# Editing a minibinder against a DUF104 protein

The binder covers a patch of β-strands and adjoining loops on a DUF104 domain-containing protein from Chloroflexota. Valine, leucine and isoleucine side chains share this surface with polar and charged groups, and the second and third helices of the 94-residue binder lie against it.

Target: MIYKVSYVVVGKKHPGEIINMDTPPRVGDRVQLGDEMFEITEVVDLMPPRGEFAYLHATCRPVKQTSSTTETEDH

Starting binder: QNYENILKRAVRVFKNFLKRKVPGDPDFIEFGEQYAQHVIQMPKDFYAMSSKSEAEEVFIAFYKGLLKIMRFVLKKKGLSFKEFMKEVNKALNQ

Predicted complex (target, then binder):
């Protein structure tokens, strides 16, 4: 089963993305869209699965803002 | 048949409806448009792999899904789905 998920971002300007995934999206999950991390707040089934595909929409919002992408250790 | 054009017309009606009902909330209008627009993109690969009769079934399923998504978006602002459906049905019957 391939989950075709439409991610739509709220809380900032972002085009979202449609991604094929091996697991279904769930509320509370984190997803990376581009270089940014988001948290799924809503999941809506578009329709019952057809063939090998399931179709869903996921509303997501930015995770608590941090500008750091990595912590660089001098050790 | 041009199933993609039918979906596109419905999304255009939806965007215009949101613009009239919540003109002061452009972020919400963009959210609603993205939600609906993504539905148009989802079946493209499926049409290419389907027979003609199966393509009609896929269109019907995606159109019903599109309406479900639009209802979901309208509900967030307390907007009438029945009022919207009157406009979309009028537009598609012309």
């Amino acid at each position: 089963m391939i989950y075709k998920v439409s991610y739509v971002v709220v809380g900032k300007k972002h085009p979202g993305e449609i991604i094929n995934m091996d697991t279904p999206p769930r509320v509370g999950d984190r997803v990376q869209l581009g270089d940014e991390m988001f948290e799924i707040t809503e999941v809506v089934d578009l329709m019952p699965p057809r063939g090998e595909f399931a179709y869903l929409h996921a509303t997501c919002r930015p995770v608590k803002q941090t500008s750091s992408t990595t912590e660089t250790e001098d050790h | 048949q041009n199933y993609e054009n039918i979906l596109k017309r419905a999304v255009r009606v939806f965007k215009n409806f949101l613009k009239r009902k919540v003109p002061g909330d452009p972020d919400f209008i963009e959210f609603g448009e993205q939600y609906a627009q993504h539905v148009i993109q989802m079946p493209k690969d499926f049409y290419a792999m389907s027979s003609k009769s199966e393509a009609e079934e896929v269109f019907i399923a995606f159109y019903k899904g599109l309406l479900k998504i639009m209802r979901f978006v309208l509900k967030k602002k307390g907007l009438s789905f029945k009022e919207f459906m009157k406009e979309v049905n009028k537009a598609l019957n012309q």

Every structure and outcome here is a computational prediction, not a measurement. Each round edits the incumbent, the best design so far.

## Round 1: Y35W, E54F, K76Q

Binder Tyr35, in helix 2, touches target Val8 and hydrogen-bonds to His57 and Thr59. In helix 3, Glu54 has no steady partner and Lys76 pairs with target Glu42. The variant underperforms in silico. It cannot be placed confidently on the target, so contacts cannot explain the loss.

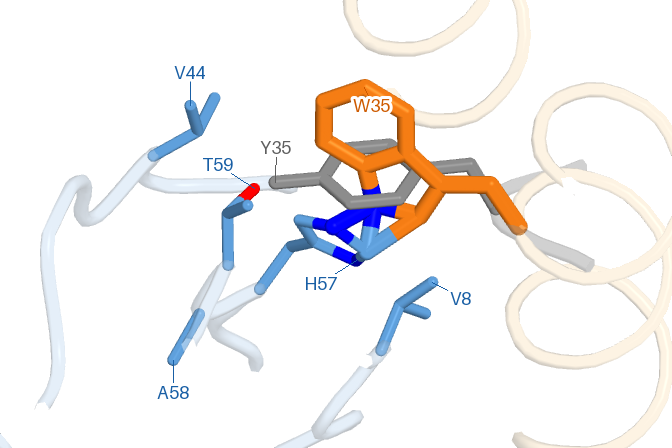
Y35W is shown with the old side chain gray, the new one orange, and target residues including Val8, His57 and Thr59 blue. Dashes in these pictures mark polar contacts in a single prediction; the text goes by what most predictions agree on, which may be fewer bonds.

## Round 2: F31L, G32A

In helix 2, Phe31 rests on target Val8, Val10 and Thr59, while Gly32 makes no lasting contact. Predicted affinity rises, and both edits are kept. Leu31 retains the two valines, and Ala32 stays off the target. Alanine may steady the helix, but neither edit is tested alone.

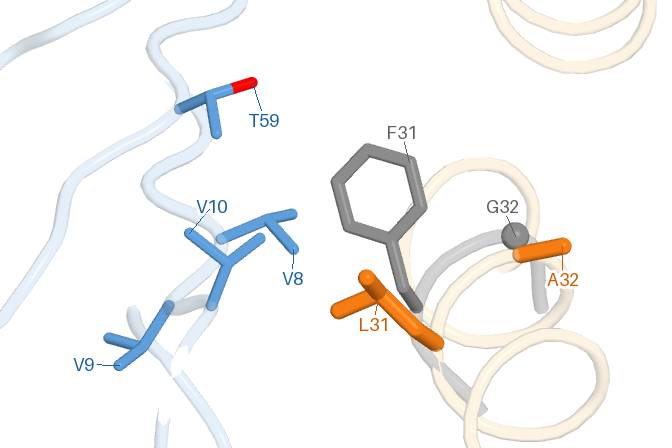
F31L and G32A appear near target Val8, Val10 and Thr59.

## Round 3: Y35R

Binder Tyr35 now lies against target Val8 and His57 and hydrogen-bonds to Thr59. Arginine brings a large predicted gain and joins the incumbent. It preserves those contacts and adds a hydrogen bond to His57, probably because its long, flexible stem can pack while its tip reaches polar partners.

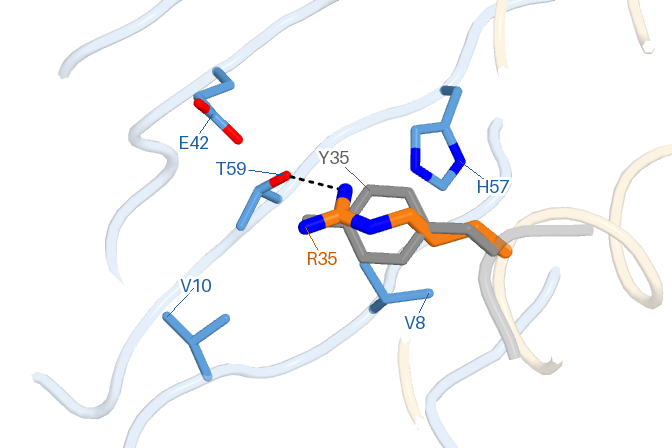
Y35R faces target Val8, His57 and Thr59.

## Round 4: I69Q

Ile69, in helix 3, nestles against target Val44, Leu46 and His57. Predicted affinity falls sharply. No reliable pose emerges, plausibly because an amide is costly to bury on this largely nonpolar patch.

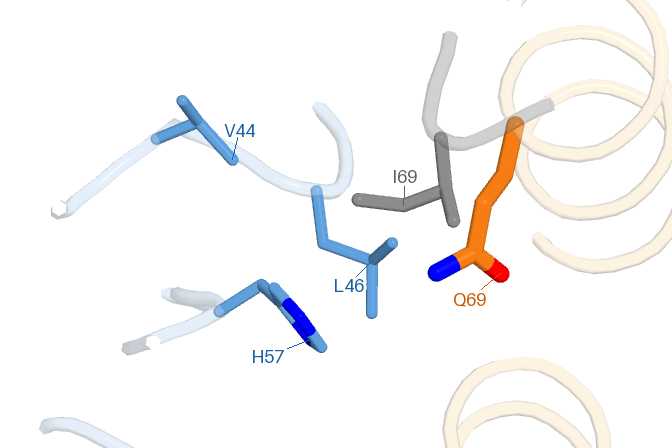
I69Q sits beside target Val44, Leu46 and His57.

## Round 5: A61T, F62L

In helix 3, Ala61 grazes target Met47 and Arg50, and Phe62 covers target Met47 and Tyr55. The pair scores below the incumbent. Both new residues touch Met47, but Leu62 misses Tyr55, suggesting that the aromatic contact is useful.

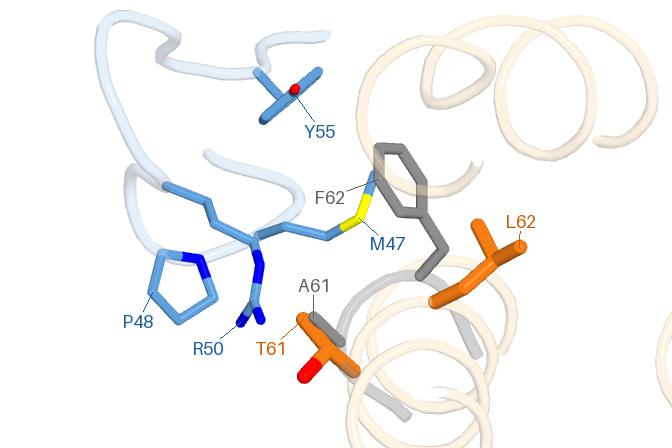
A61T and F62L appear with target Met47, Arg50 and Tyr55.

## Round 6: M42E

Met42, in helix 2, spans target Lys4, Val5, Ser6, Ile18, Leu46 and Tyr55. The variant is expected to be a much weaker binder. Glutamate keeps only Ile18 and Tyr55, and its charge probably suits this niche poorly compared with methionine's pliable, nonpolar chain.

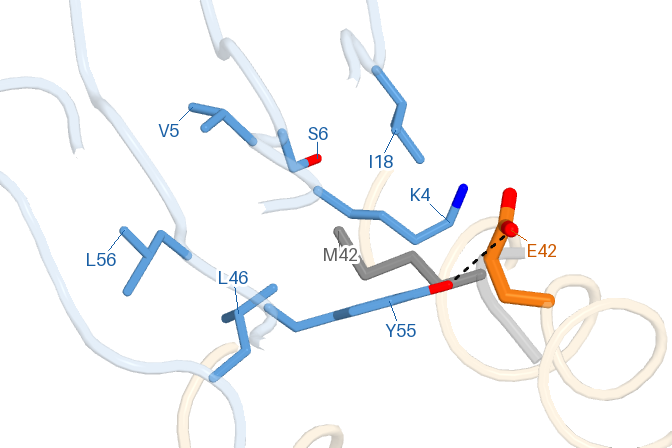
M42E lies among target Lys4, Ile18, Leu46 and Tyr55.

## Round 7: R35I, F46Y

Binder Arg35 hydrogen-bonds to target His57 and Thr59, and Phe46, further along helix 2, leans on target Tyr55. The predicted loss is large. Binder Tyr46 adds a bond to the backbone of target Arg50, but Ile35 merely packs. Its lack of a polar tip is a likely cause.

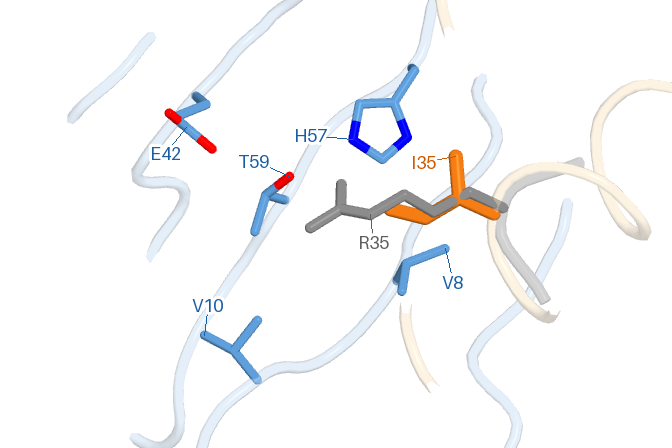
R35I is drawn with target Val8, His57 and Thr59.

## Round 8: P43Y, F46D, G65A

Binder Pro43 has no steady contact, Phe46 meets target Tyr55, and Gly65, in helix 3, brushes target Leu46. The trio outperforms the incumbent in silico and is carried forward. Binder Asp46 forms salt bridges with target Lys4 and Arg50 and hydrogen-bonds to Tyr55, while binder Glu57 loses its bridge to Arg50. Ala65 settles on target Leu46, and Tyr43 finds no partner. The new contacts may help, as may removing proline and glycine from helices.

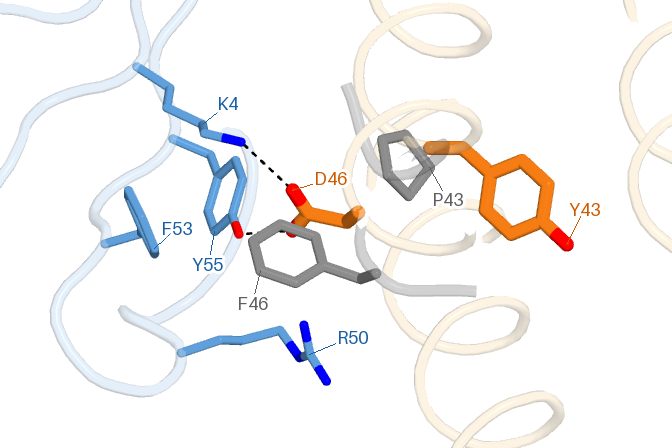
F46D and P43Y are shown with target Lys4, Arg50 and Tyr55.

## Round 9: A61Q

Binder Ala61 contacts target Met47. Predicted affinity is essentially unchanged, so alanine stays. Glutamine also reaches target Arg50, an extra contact with no evident benefit.

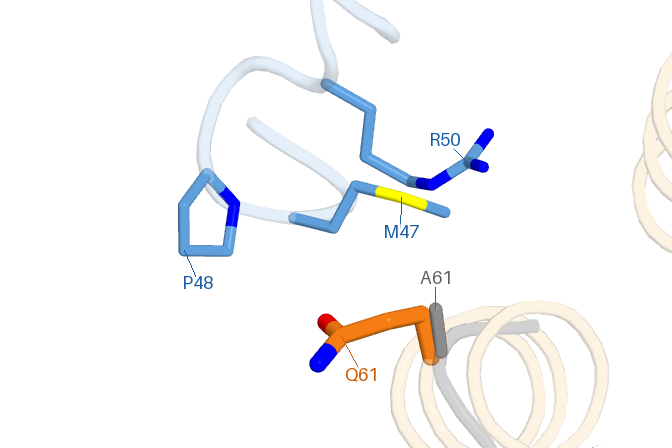
A61Q sits near target Met47 and Arg50.

## Round 10: D46I

Binder Asp46 engages target Lys4, Arg50 and Tyr55. The variant scores about level with the incumbent, which remains. Isoleucine trades those partners for target Phe53, and binder Glu57 regains its bridge to Arg50. This apparent compensation cautions against crediting round 8 to aspartate alone.

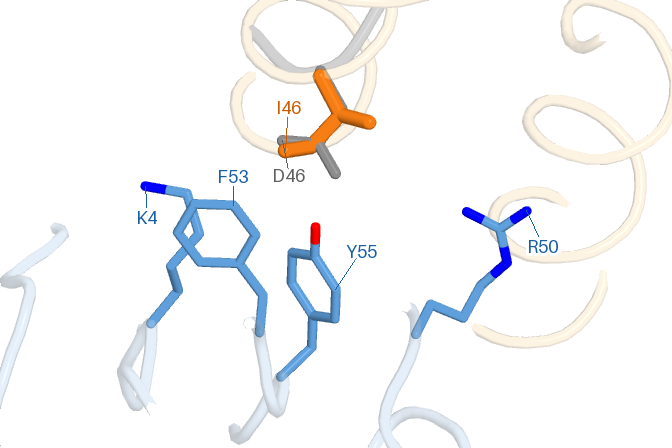
D46I appears among target Lys4, Arg50, Phe53 and Tyr55.

## Round 11: V58A, A61V, K76P

Along helix 3, Val58 skims target Arg50, Ala61 touches target Met47, and Lys76 pairs with target Glu42. The variant scores far below the incumbent. Ala58 has no steady contact, Val61 only glancing ones, and Pro76 exchanges the salt bridge for target Val8 and Val10. Proline may also distort the helix.

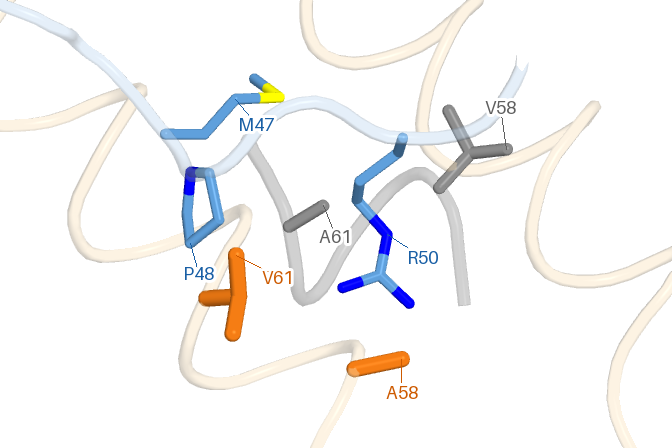
A61V and V58A are drawn with target Met47, Pro48 and Arg50.

## Round 12: A65V, F72Q

Binder Ala65 sits on target Leu46, and Phe72, also in helix 3, covers target Glu42 and Val44. A steep predicted loss follows. Val65 adds target Met47, but Gln72 loses its footing and binder Arg35 loses its hydrogen bonds. Crowding at 65 and the missing ring at 72 could both contribute.

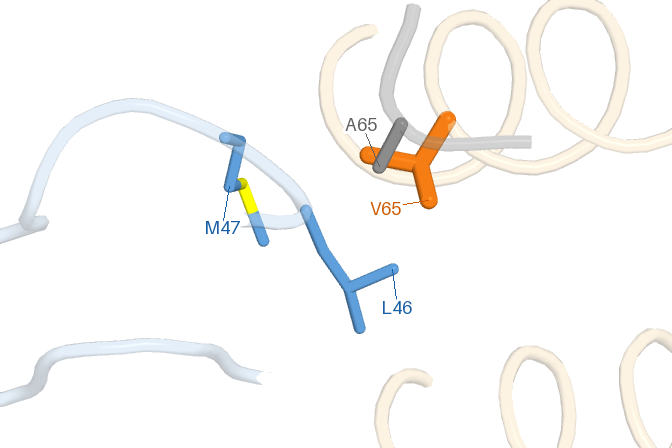
A65V faces target Leu46 and Met47.

## Round 13: H38Y, A65M, I69T

His38, in helix 2, hydrogen-bonds to target Ser6 and the Pro15 backbone. Binder Ala65 and Ile69 share target Leu46. The design underperforms heavily in silico. Tyr38 drops the Ser6 bond, Thr69 leaves Leu46, and Met65 spreads to target Met47 and Tyr55. Binder Val39 and Met42 also lose Leu46, suggesting disrupted packing.

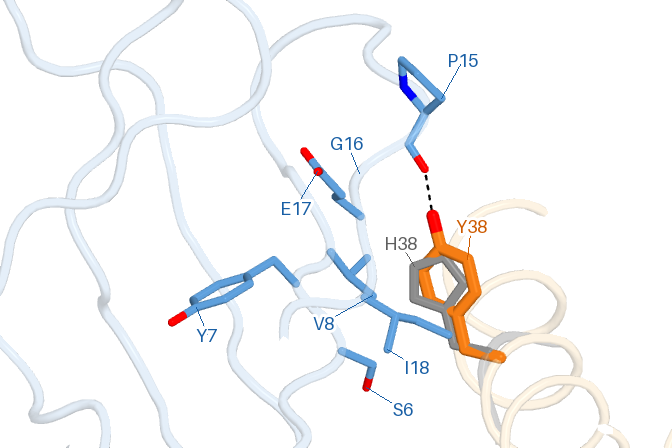
H38Y lies beside target Ser6, Pro15 and Ile18.

## Round 14: K68R, I69Y

In helix 3, Lys68 hydrogen-bonds to the backbone of target Asp45, and Ile69 touches target Leu46 and His57. Predicted affinity falls steeply. Arg68 only grazes Leu46, and Tyr69 holds no steady contact, perhaps because its ring is too bulky to fit.

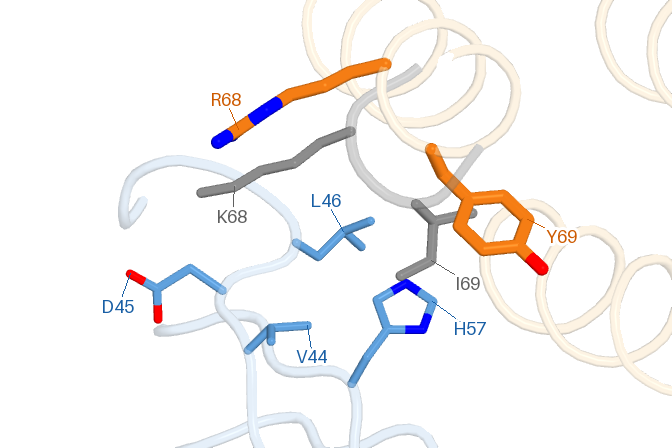
K68R and I69Y appear with target Asp45, Leu46 and His57.

## Round 15: R35Y, D46E, A55S

Binder Arg35 bonds to target His57 and Thr59, Asp46 bridges target Lys4 and Arg50, and Ala55 has no regular partner. A weaker binder is expected. Tyr35 lacks the His57 bond, Glu46 keeps only a bond to target Tyr55, and Ser55 stays unengaged. Round 3 suggests that restoring tyrosine explains some of the loss.

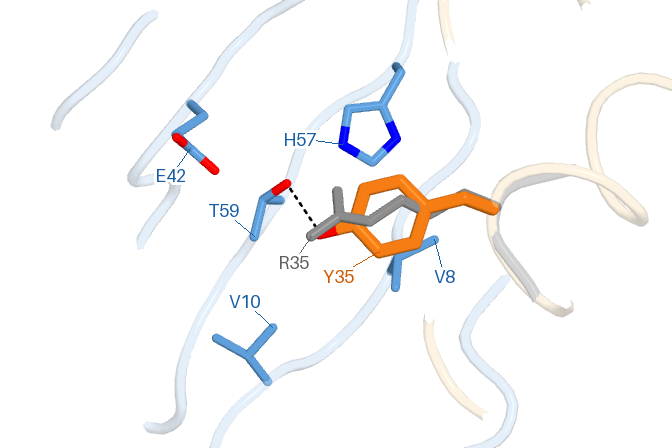
R35Y is shown against target Val8, His57 and Thr59.

## Round 16: A65I

Binder Ala65 rests on target Leu46. Isoleucine gives a predicted loss. It additionally reaches target Met47 and Tyr55, but binder Val39 and Met42 lose Leu46, as though the larger side chain crowds out helix 2.

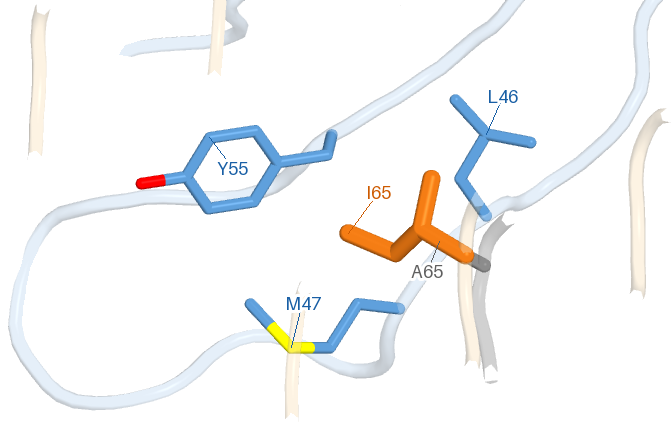
A65I sits by target Leu46, Met47 and Tyr55.

## Round 17: F72H

Binder Phe72 lies over target Glu42 and Val44. The designs roughly tie in silico, and phenylalanine stays. Histidine keeps both contacts and hydrogen-bonds to Glu42, which also gains a salt bridge with binder Arg35. Either ring seems adequate.

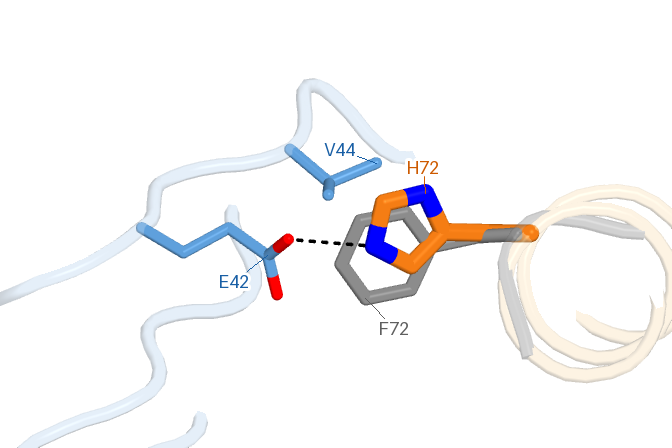
F72H faces target Glu42 and Val44.

## Round 18: R35N, H38Y

Binder Arg35 bonds to target His57 and Thr59, and His38 to target Ser6 and Pro15. The pair scores far below the incumbent. Asn35 misses Thr59, probably being too short, while Tyr38 swaps the Ser6 bond for one to the backbone of target Glu17. Either change could matter.

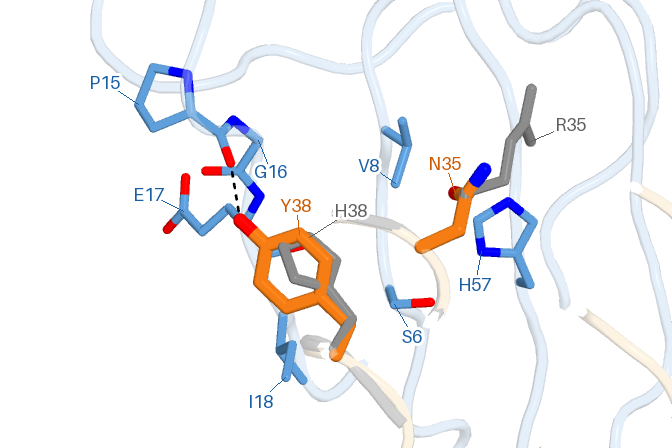
H38Y and R35N appear with target Ser6, Val8, Glu17 and His57.

## The final design

The best design comes from round 8. It carries F31L, G32A, Y35R, P43Y, F46D and G65A, has a confidently modelled interface, and is predicted to bind far more strongly than the starting design.

Final binder: QNYENILKRAVRVFKNFLKRKVPGDPDFIELAEQRAQHVIQMYKDDYAMSSKSEAEEVFIAFYKALLKIMRFVLKKKGLSFKEFMKEVNKALNQ

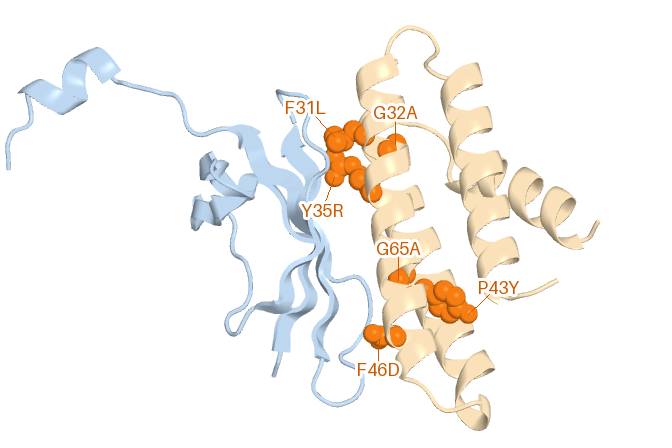
The final complex shows the target in pale blue and the binder in pale orange, with changed side chains as orange spheres.

## What this target wants

On binder helix 2, the predictions favor arginine at 35, long enough to pack against target Val8 and bond to both His57 and Thr59. They also favor nonpolar methionine over glutamate at 42. Histidine at 38 looks worth keeping, though it is only replaced alongside other edits.

On helix 3, they favor close, nonpolar packing around target Leu46, with isoleucine at 69 and a small alanine at 65. Rings at 62 and 72 appear useful too. There is latitude for aspartate or isoleucine at binder position 46, alanine or glutamine at 61, and phenylalanine or histidine at 72.

The predictions argue against polar residues at 69, bulk at 65, shorter side chains at 35 and, more tentatively, proline in helix 3. An added contact is of little use when it displaces neighbors that already fit.